Q: The target is a phage tail assembly protein from an unclassified Anaerocolumna, possibly just one domain of it.

Target sequence: MNEKEMTTTETVTKVHVIQFKAPYLFECMEYKEIDLSGLDDLSTDDLLTAENMYLKTGGTSINPETTLLYSLILAHIASDKPFEFFGKLPAKEAMKIKKEVYRFFYGRV

Starting minibinder: GLSRAQHYDPALEFARDMMTFYIRHRDYDDAREYADYFLERQNDPVVRRARYFDEVRRLAQQVQAGLAAQ

In silico complex, binder last:
């Protein structure tokens, strides 16, 4: 379900790119989006890293991919952003990341 | 999935979490897709016996009420 049905974006095809509602300021740089296309290229080592980070930070869900914490960890791994980038995102933008990671694992709700 | 009474349904858990967040922020437009997902499935016997069914049903009703009031 990634980019099909996206007739409005035939000029720009953006798999796993999340547009922020307002520019996000991090370390004196403005960001209007975050590119999570690295989700398609995750390795076994990446998933093991994400699992270890999730457990170390107190994660307890039997389905981590439905949680915000795990979603932000994967976004960190799948992007060129440090984990601290995600800690100050407006909550509504973080929920878009949670939705994107869930869709990566399960397709749609 | 497997036929089990009262089994864990990650899609319902996810819908619960997303609707809870969006309702708290009065963002019923963003919550709508999760309410619609549930309402589409609410008469499926497997869904009716899944964990969180009653909570998700109440959340979906709140989303519908919020959308109607806008």
């Amino acid at each position: 379900m990634n980019e099909k049905e996206m007739t409005t974006t035939e000029t720009v095809t953006k798999v796993h790119v999340i547009q922020f509602k307002a520019p996000y300021l991090f370390e004196c740089m403005e960001y209007k989006e975050i590119d999570l296309s690295g989700l398609d290229d995750l390795s076994t080592d990446d998933l093991l890293t994400a699992e270890n980070m999730y457990l170390k930070t107190g994660g307890t869900s039997i389905n981590p991919e439905t949680t915000l914490l795990y979603s932000l960890i994967l976004a960190h791994i799948a992007s060129d952003k440090p984990f601290e980038f995600f800690g100050k995102l407006p909550a509504k933008e973080a929920m878009k990341i949670k939705k994107e990671v869930y869709r990566f694992f399960y397709g749609r709700v | 999935g497997l036929s089990r009474a009262q089994h864990y349904d990650p899609a319902l858990e996810f819908a619960r979490d997303m609707m809870t967040f969006y309702i708290r922020h009065r963002d019923y437009d963003d919550a709508r897709e999760y309410a619609d997902y549930f309402l589409e499935r609410q008469n499926d016997p497997v869904v009716r016996r899944a964990r969180y069914f009653d909570e998700v049903r109440r959340l979906a009703q709140q989303v519908q009420a919020g959308l109607a009031a806008q």

A: All structures and binding outcomes here are computed predictions, with nothing measured in an assay.

Q: The first step is His25Glu, in the binder's first helix. With the starting design not reliably placed on the target, His25 has no definite partner. What happens?

A: The modelled interface improves, making this the current lead. The binder settles into position with Glu25 against target Lys92, whose positive charge probably favors an acidic neighbor.

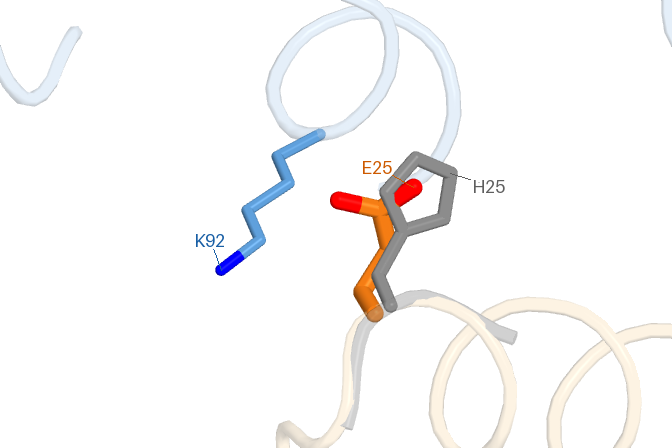
His25Glu beside target Lys92, with the old side chain gray, the new one orange and the target blue. In every panel, a dashed line is a polar contact in that particular model; the text follows the consensus of the predictions, so the two can differ.

Q: What about Asp30Glu + Glu33Thr + Tyr34Met in the second helix? Asp30 has no steady partner, Glu33 forms a salt bridge with target Lys99, and Tyr34 rests on target Val109.

A: The combination is predicted to diminish binding. The binder's placement becomes uncertain, perhaps because the salt bridge and the aromatic packing are removed together.

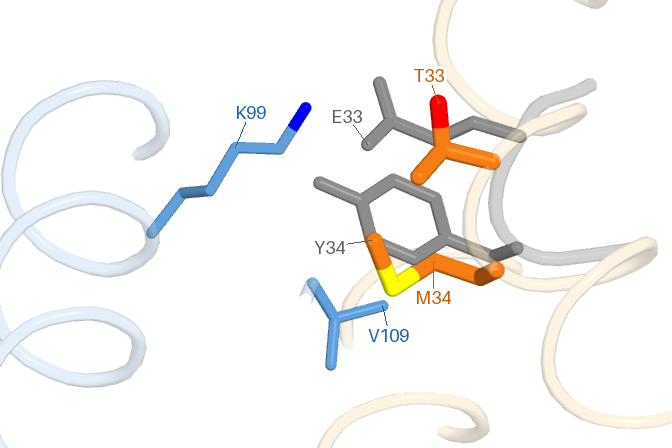
Tyr34Met and Glu33Thr, with target Lys99 and Val109.

Q: In Asp17Ser + Phe21Leu + Glu33Asp, the old acids pair with target Lys98 and Lys99 respectively, while Phe21 lies across target Ala91, Lys92 and Met95. The result?

A: The modelled interface deteriorates sharply, leaving no dependable binding position. Removing one charge, shortening another and shrinking a hydrophobic anchor could each contribute.

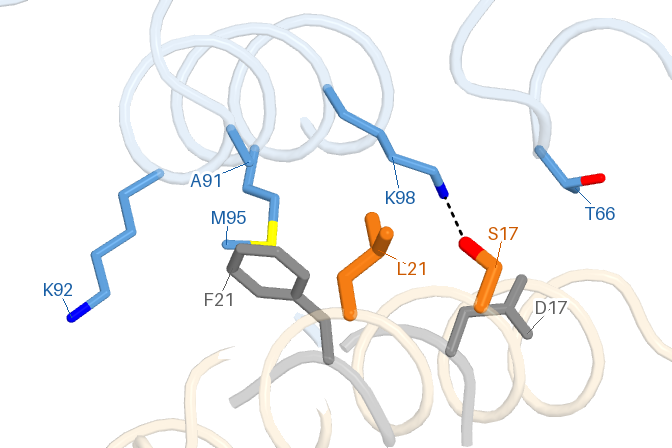
Phe21Leu and Asp17Ser, with target Ala91, Lys92, Met95 and Lys98.

Q: Next is Pro10Ile + Glu33Thr. Pro10, in the first helix, touches target Tyr106, and Glu33 pairs with target Lys99.

A: This is predicted to boost binding and becomes the current lead. Ile10 meets target Asn63 as well as Tyr106, and binder Glu13 gains hydrogen bonds to target Ser61 and Asn63. Thr33 has no steady partner, and some contacts lapse, including binder Asp27's bridge to target Lys92. Replacing proline may regularize the helix while adding hydrophobic surface, though neither mutation is isolated.

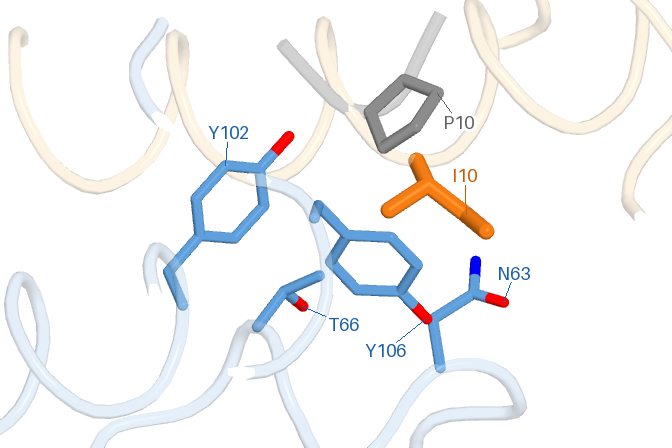
Pro10Ile, with target Asn63, Thr66, Tyr102 and Tyr106.

Q: Ala15Met + Asp30Glu + Ala35Ile changes residues in the first two helices that lack steady target contacts. How does it fare?

A: The modelled interface improves, and all three mutations join the current lead. Met15 reaches target Val109 and Glu30 forms a salt bridge with target Lys99, while Ile35 finds no partner. Longer side chains plausibly close gaps, outweighing binder Glu13's lost bond to target Ser61 and Met18's lost packing on target Lys99.

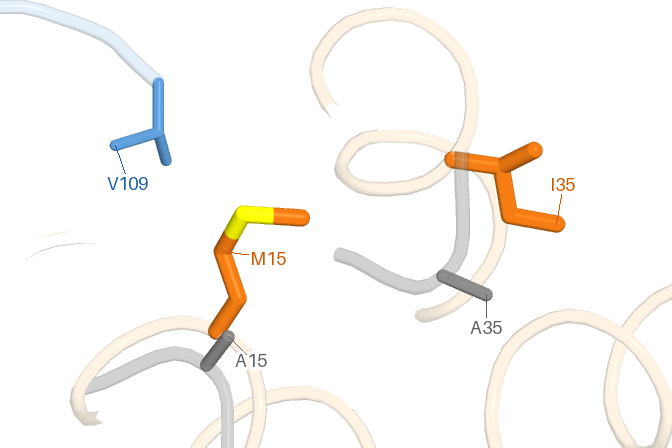
Ala15Met and Ala35Ile, with target Val109.

Q: And Tyr34Met + Gln64Glu? Tyr34 sits against target Val109, while Gln64, in the fourth helix, has no lasting target contact.

A: Predicted binding diminishes. Met34 only grazes target Lys99, and Glu64 has no partner. Lost packing on Val109 may be the cost in this setting, although the added charge could matter too.

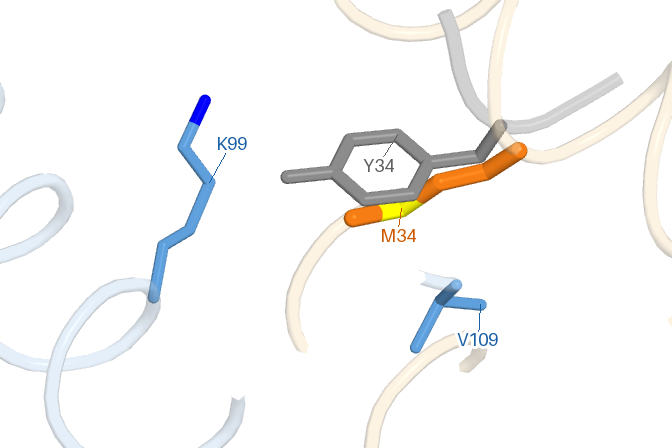
Tyr34Met, with target Lys99 and Val109.

Q: What does Gln42Glu do, at a loop position with no steady target contact?

A: The modelled interface is essentially unchanged, so the current lead stays. Glu42 also makes no contact, presumably lying too far away for its charge to count.

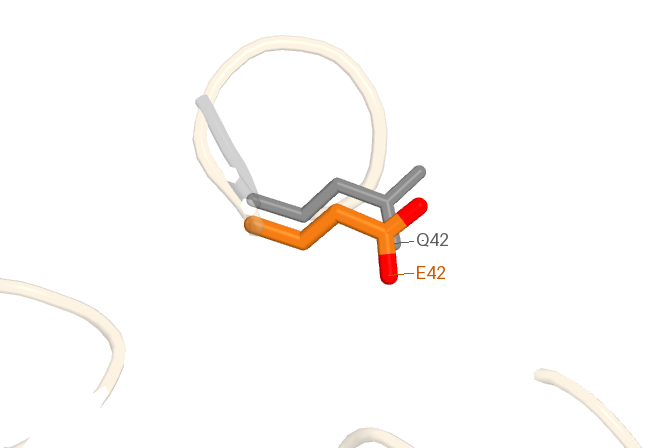
Gln42Glu, with no target residue near enough to show.

Q: His7Asp alters the start of the first helix, where His7 has no consistent target partner. Does it matter?

A: It is predicted to diminish binding. Asp7 finds no partner either, yet binder Tyr34 loses its packing on target Val109. The local contacts do not explain that indirect effect.

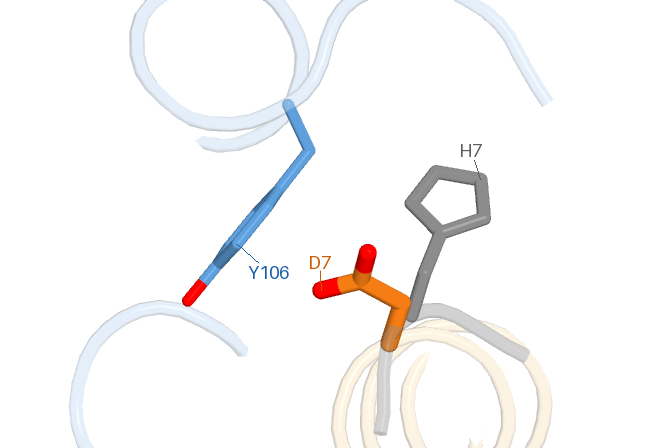
His7Asp, with target Tyr106.

Q: Consider Ile10Leu + Glu25His. Ile10 lies against target Asn63 and Tyr106, and Glu25 against target Lys92.

A: The modelled interface deteriorates badly. Both replacements keep those neighbors, but binder Glu13 loses its hydrogen bond to Asn63. Given the first step, removing the negative charge near Lys92 is a likely cause, and leucine's different branching may add to it.

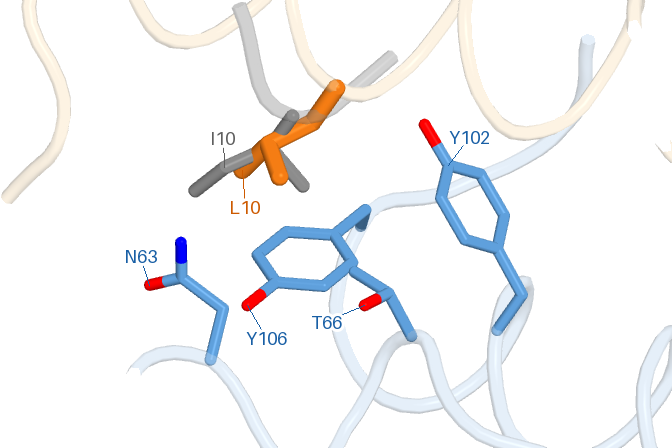
Ile10Leu, with target Asn63, Thr66, Tyr102 and Tyr106.

Q: How about Ile10Phe + Ala11Val + Met15Glu? Ile10 contacts target Asn63 and Tyr106, Ala11 brushes target Tyr102 and Val109, and Met15 leans on Val109.

A: Predicted binding diminishes greatly, and the binder has no reliable placement. Extra bulk may crowd the first helix, while glutamate is a poor chemical match for valine's hydrocarbon side chain.

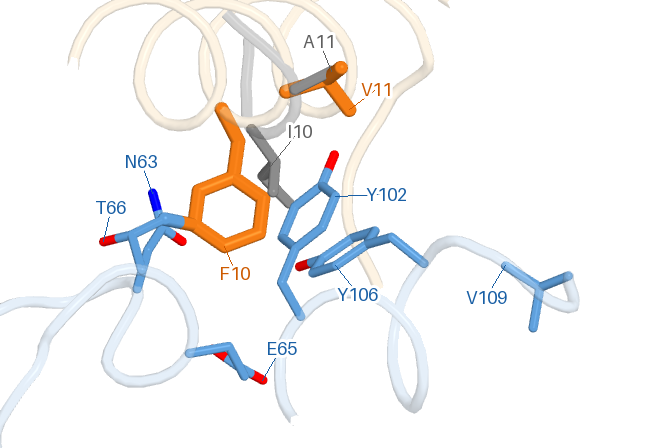
Ile10Phe and Ala11Val, with target Asn63, Tyr102, Tyr106 and Val109.

Q: Then comes Leu2Lys + Ile10Ala + Glu30Asp. Leu2, in the opening loop, skims target Tyr106, Ile10 meets that tyrosine and target Asn63, and Glu30 pairs with target Lys99.

A: The modelled interface deteriorates. Lys2 bridges to target Glu65 and packs against Tyr106, Ala10 keeps the same neighbors, and new hydrogen bonds appear nearby. These apparently cannot offset alanine's smaller surface and the shorter Asp30's failure to hold Lys99.

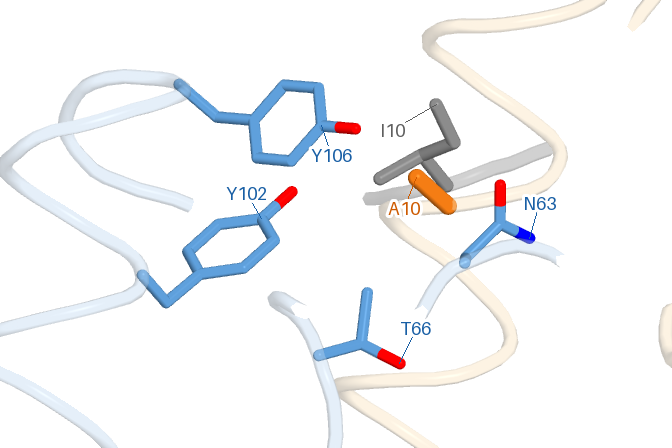
Ile10Ala, with target Asn63, Thr66, Tyr102 and Tyr106.

Q: What follows from Met19Leu + Tyr34Met + Val47Phe? Tyr34 rests on target Val109, while Met19 in the first helix and Val47 in the third have no steady target contacts.

A: Together they are predicted to boost binding, and they enter the current lead. Met34 packs against Val109 this time, binder Thr33 hydrogen-bonds to that valine's backbone, and binder Phe14 gains target Thr66. Leu19 and Phe47 have no target partners but may adjust how the helices sit together. Since Tyr34Met also appears in two unfavorable combinations, its value probably depends on its surroundings.

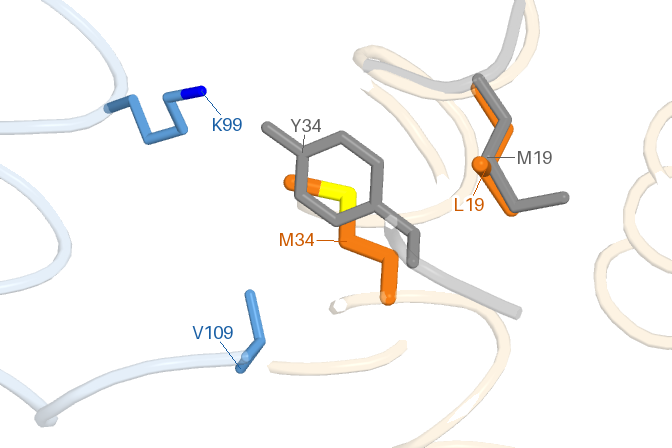
Tyr34Met and Met19Leu, with target Lys99 and Val109.

Q: Now Ile10Tyr + Tyr22Ile + Asp27Tyr. Ile10 touches target Asn63 and Tyr106, Tyr22 in the same helix grazes target Lys99, and loop residue Asp27 again bridges to target Lys92.

A: The modelled interface deteriorates severely, with no trustworthy placement left. Losing the acid beside Lys92 and fitting a ring at binder position 10 are both plausible causes.

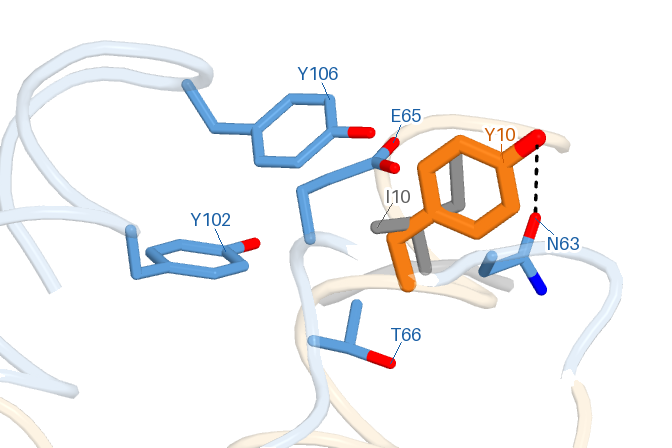
Ile10Tyr, with target Asn63, Thr66, Tyr102 and Tyr106.

Q: Tyr37Asn replaces a second-helix ring that lies on target Val109. What is the effect?

A: This single mutation is predicted to diminish binding substantially. Asn37 still touches Val109 and hydrogen-bonds to its backbone, but binder Thr33 loses its own bond there and Phe14 loses target Thr66. The broad ring seems to support the wider interface in a way a small amide cannot.

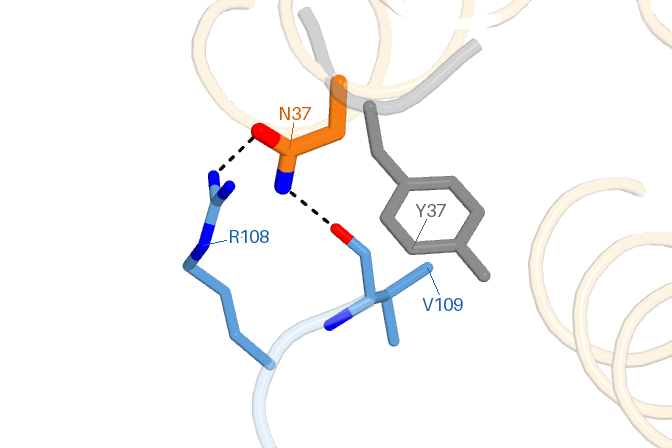
Tyr37Asn, with target Arg108 and Val109.

Q: What of Ile10Ser + Ala11Val + Phe14Tyr? Ile10 meets target Asn63 and Tyr106, and Ala11 brushes target Tyr102 and Val109. Phe14, also in the first helix, nestles among target Thr66, Lys98, Lys99, Tyr102 and Val109.

A: The modelled interface deteriorates. Ser10 hydrogen-bonds to target Glu65 and Tyr102, and Val11 also engages Tyr102, but Tyr14 loses Lys99. The new polar bonds may not repay the packing given up by isoleucine and phenylalanine.

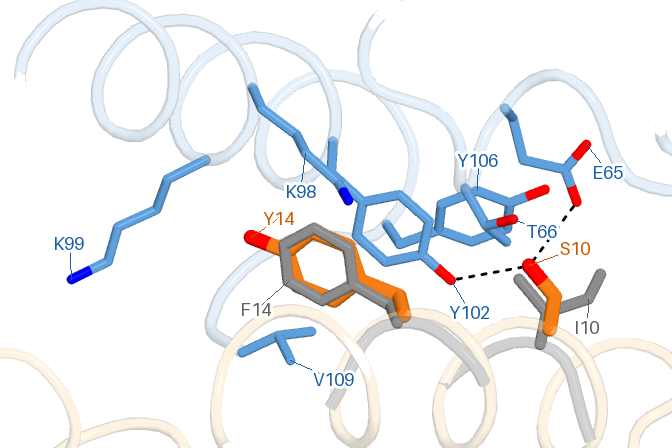
Phe14Tyr and Ile10Ser, with target Glu65, Thr66, Lys99, Tyr102 and Tyr106.

Q: Phe14Leu + Thr33Gly changes that same nestled phenylalanine and the threonine bonded to target Val109's backbone. How does it turn out?

A: Predicted binding diminishes steeply. Leu14 loses target Thr66 and Lys99, Gly33 hardly reaches Val109, and binder Glu30's salt bridge to Lys99 disappears. Leucine probably underfills the site, while glycine removes the bonding hydroxyl and may loosen the helix.

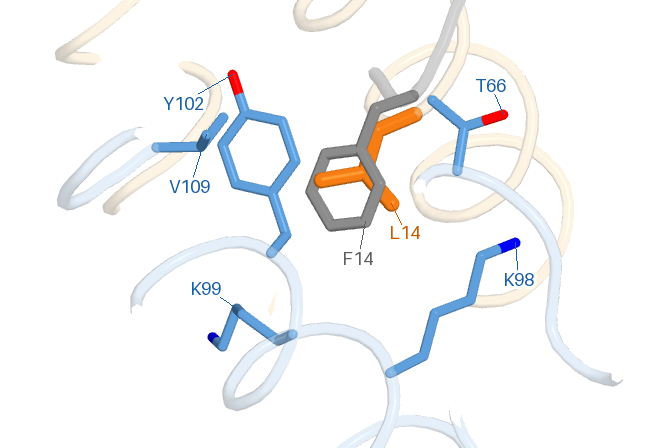
Phe14Leu, with target Thr66, Lys98, Lys99, Tyr102 and Val109.

Q: And His7Met + Phe14Trp? In the current lead, His7 rests on target Tyr106 and Phe14 occupies the site between target Thr66 and Val109.

A: The modelled interface deteriorates. Met7 keeps Tyr106, and binder Glu13 gains bonds to target Ser61 and Thr66, but Trp14 loses target Lys98 and binder Met34 slips off Val109. The site may be shaped best for phenylalanine, though every replacement comes with other mutations.

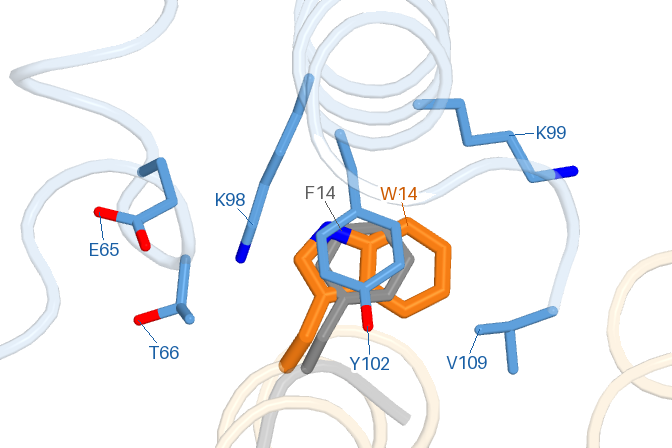
Phe14Trp, with target Thr66, Lys98, Lys99, Tyr102 and Val109.

Q: In Met18Ile + Glu25Gln + Tyr37Gln, first-helix Met18 starts out against target Met95 and Lys98, Glu25 against target Lys92, and Tyr37 against target Val109. What happens?

A: A large drop in binding is predicted. Ile18 trades Lys98 for target Lys99, Gln25 stays by Lys92 without a charge, and Gln37 reaches target Arg108 and bonds to Val109's backbone. As with Tyr37Asn, binder Phe14 loses target Thr66 and Thr33 loses its hydrogen bond, which points to the missing ring as one cause.

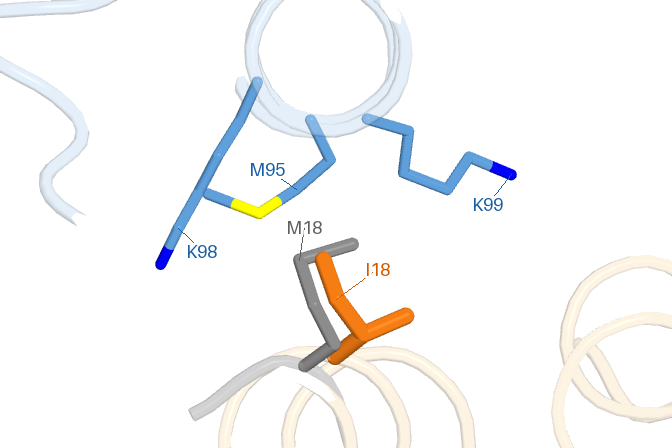
Met18Ile, with target Met95, Lys98 and Lys99.

Q: What about Ile10Phe + Met18Trp + Tyr37Glu? Ile10 touches target Asn63 and Tyr106, Met18 target Met95 and Lys98, and Tyr37 target Val109.

A: The modelled interface deteriorates markedly. Phe10 keeps the same neighbors, Trp18 shifts from Lys98 to target Lys96 and Lys99, and Glu37 forms salt bridges with target Arg103 and Arg108. However, binder Phe14 loses target Thr66 and Val109, suggesting that the new charge pairs cannot compensate for disturbed central packing.

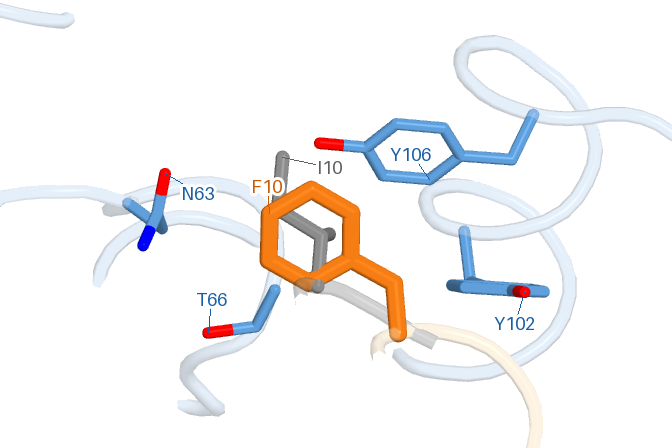
Ile10Phe, with target Asn63, Thr66, Tyr102 and Tyr106.

Q: Which design is best overall?

A: The one carrying Pro10Ile + Ala15Met + Met19Leu + His25Glu + Asp30Glu + Glu33Thr + Tyr34Met + Ala35Ile + Val47Phe. Its modelled interface is confidently placed and greatly improved over the start.

Final sequence: GLSRAQHYDIALEFMRDMLTFYIRERDYDEARTMIDYFLERQNDPVFRRARYFDEVRRLAQQVQAGLAAQ

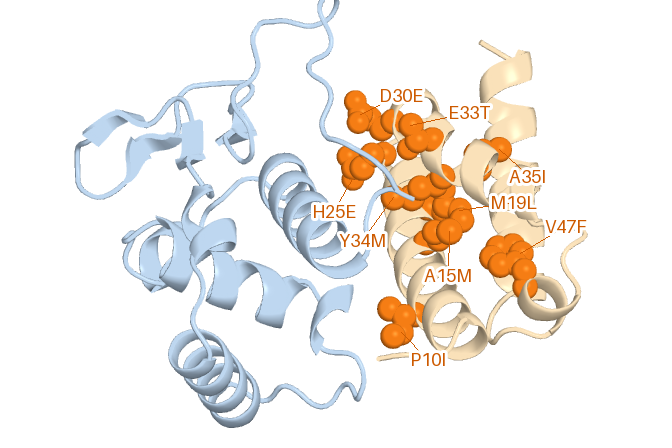
The final complex, with the target pale blue, the binder pale orange and the mutated side chains as orange spheres.

Q: What does this target want from a binder?

A: The predictions favor a hydrophobic center presented by two helices. Binder Phe14 sits among target Thr66, Lys98, Lys99, Tyr102 and Val109, while Met15, Met34 and the ring of Tyr37 surround that valine and Thr33 hydrogen-bonds to its backbone. On one side, binder Met18 and Phe21 cover target Met95. On the other, binder Ile10 and His7 meet target Tyr106, and Glu13 bonds to target Asn63.

They also favor acids facing the target's lysines: binder Asp17 at Lys98, Glu25 and Asp27 at Lys92, and Glu30, with its longer reach, at Lys99.

Single mutations argue against a small polar residue at binder position 37, aspartate at 7 and histidine in place of glutamate at 25. Combined mutations suggest, less firmly, avoiding rings or very small residues at 10, replacements for Phe14, and removal of the lysine-facing acids. In these models, extra hydrogen bonds and salt bridges do not make up for disrupted hydrophobic packing.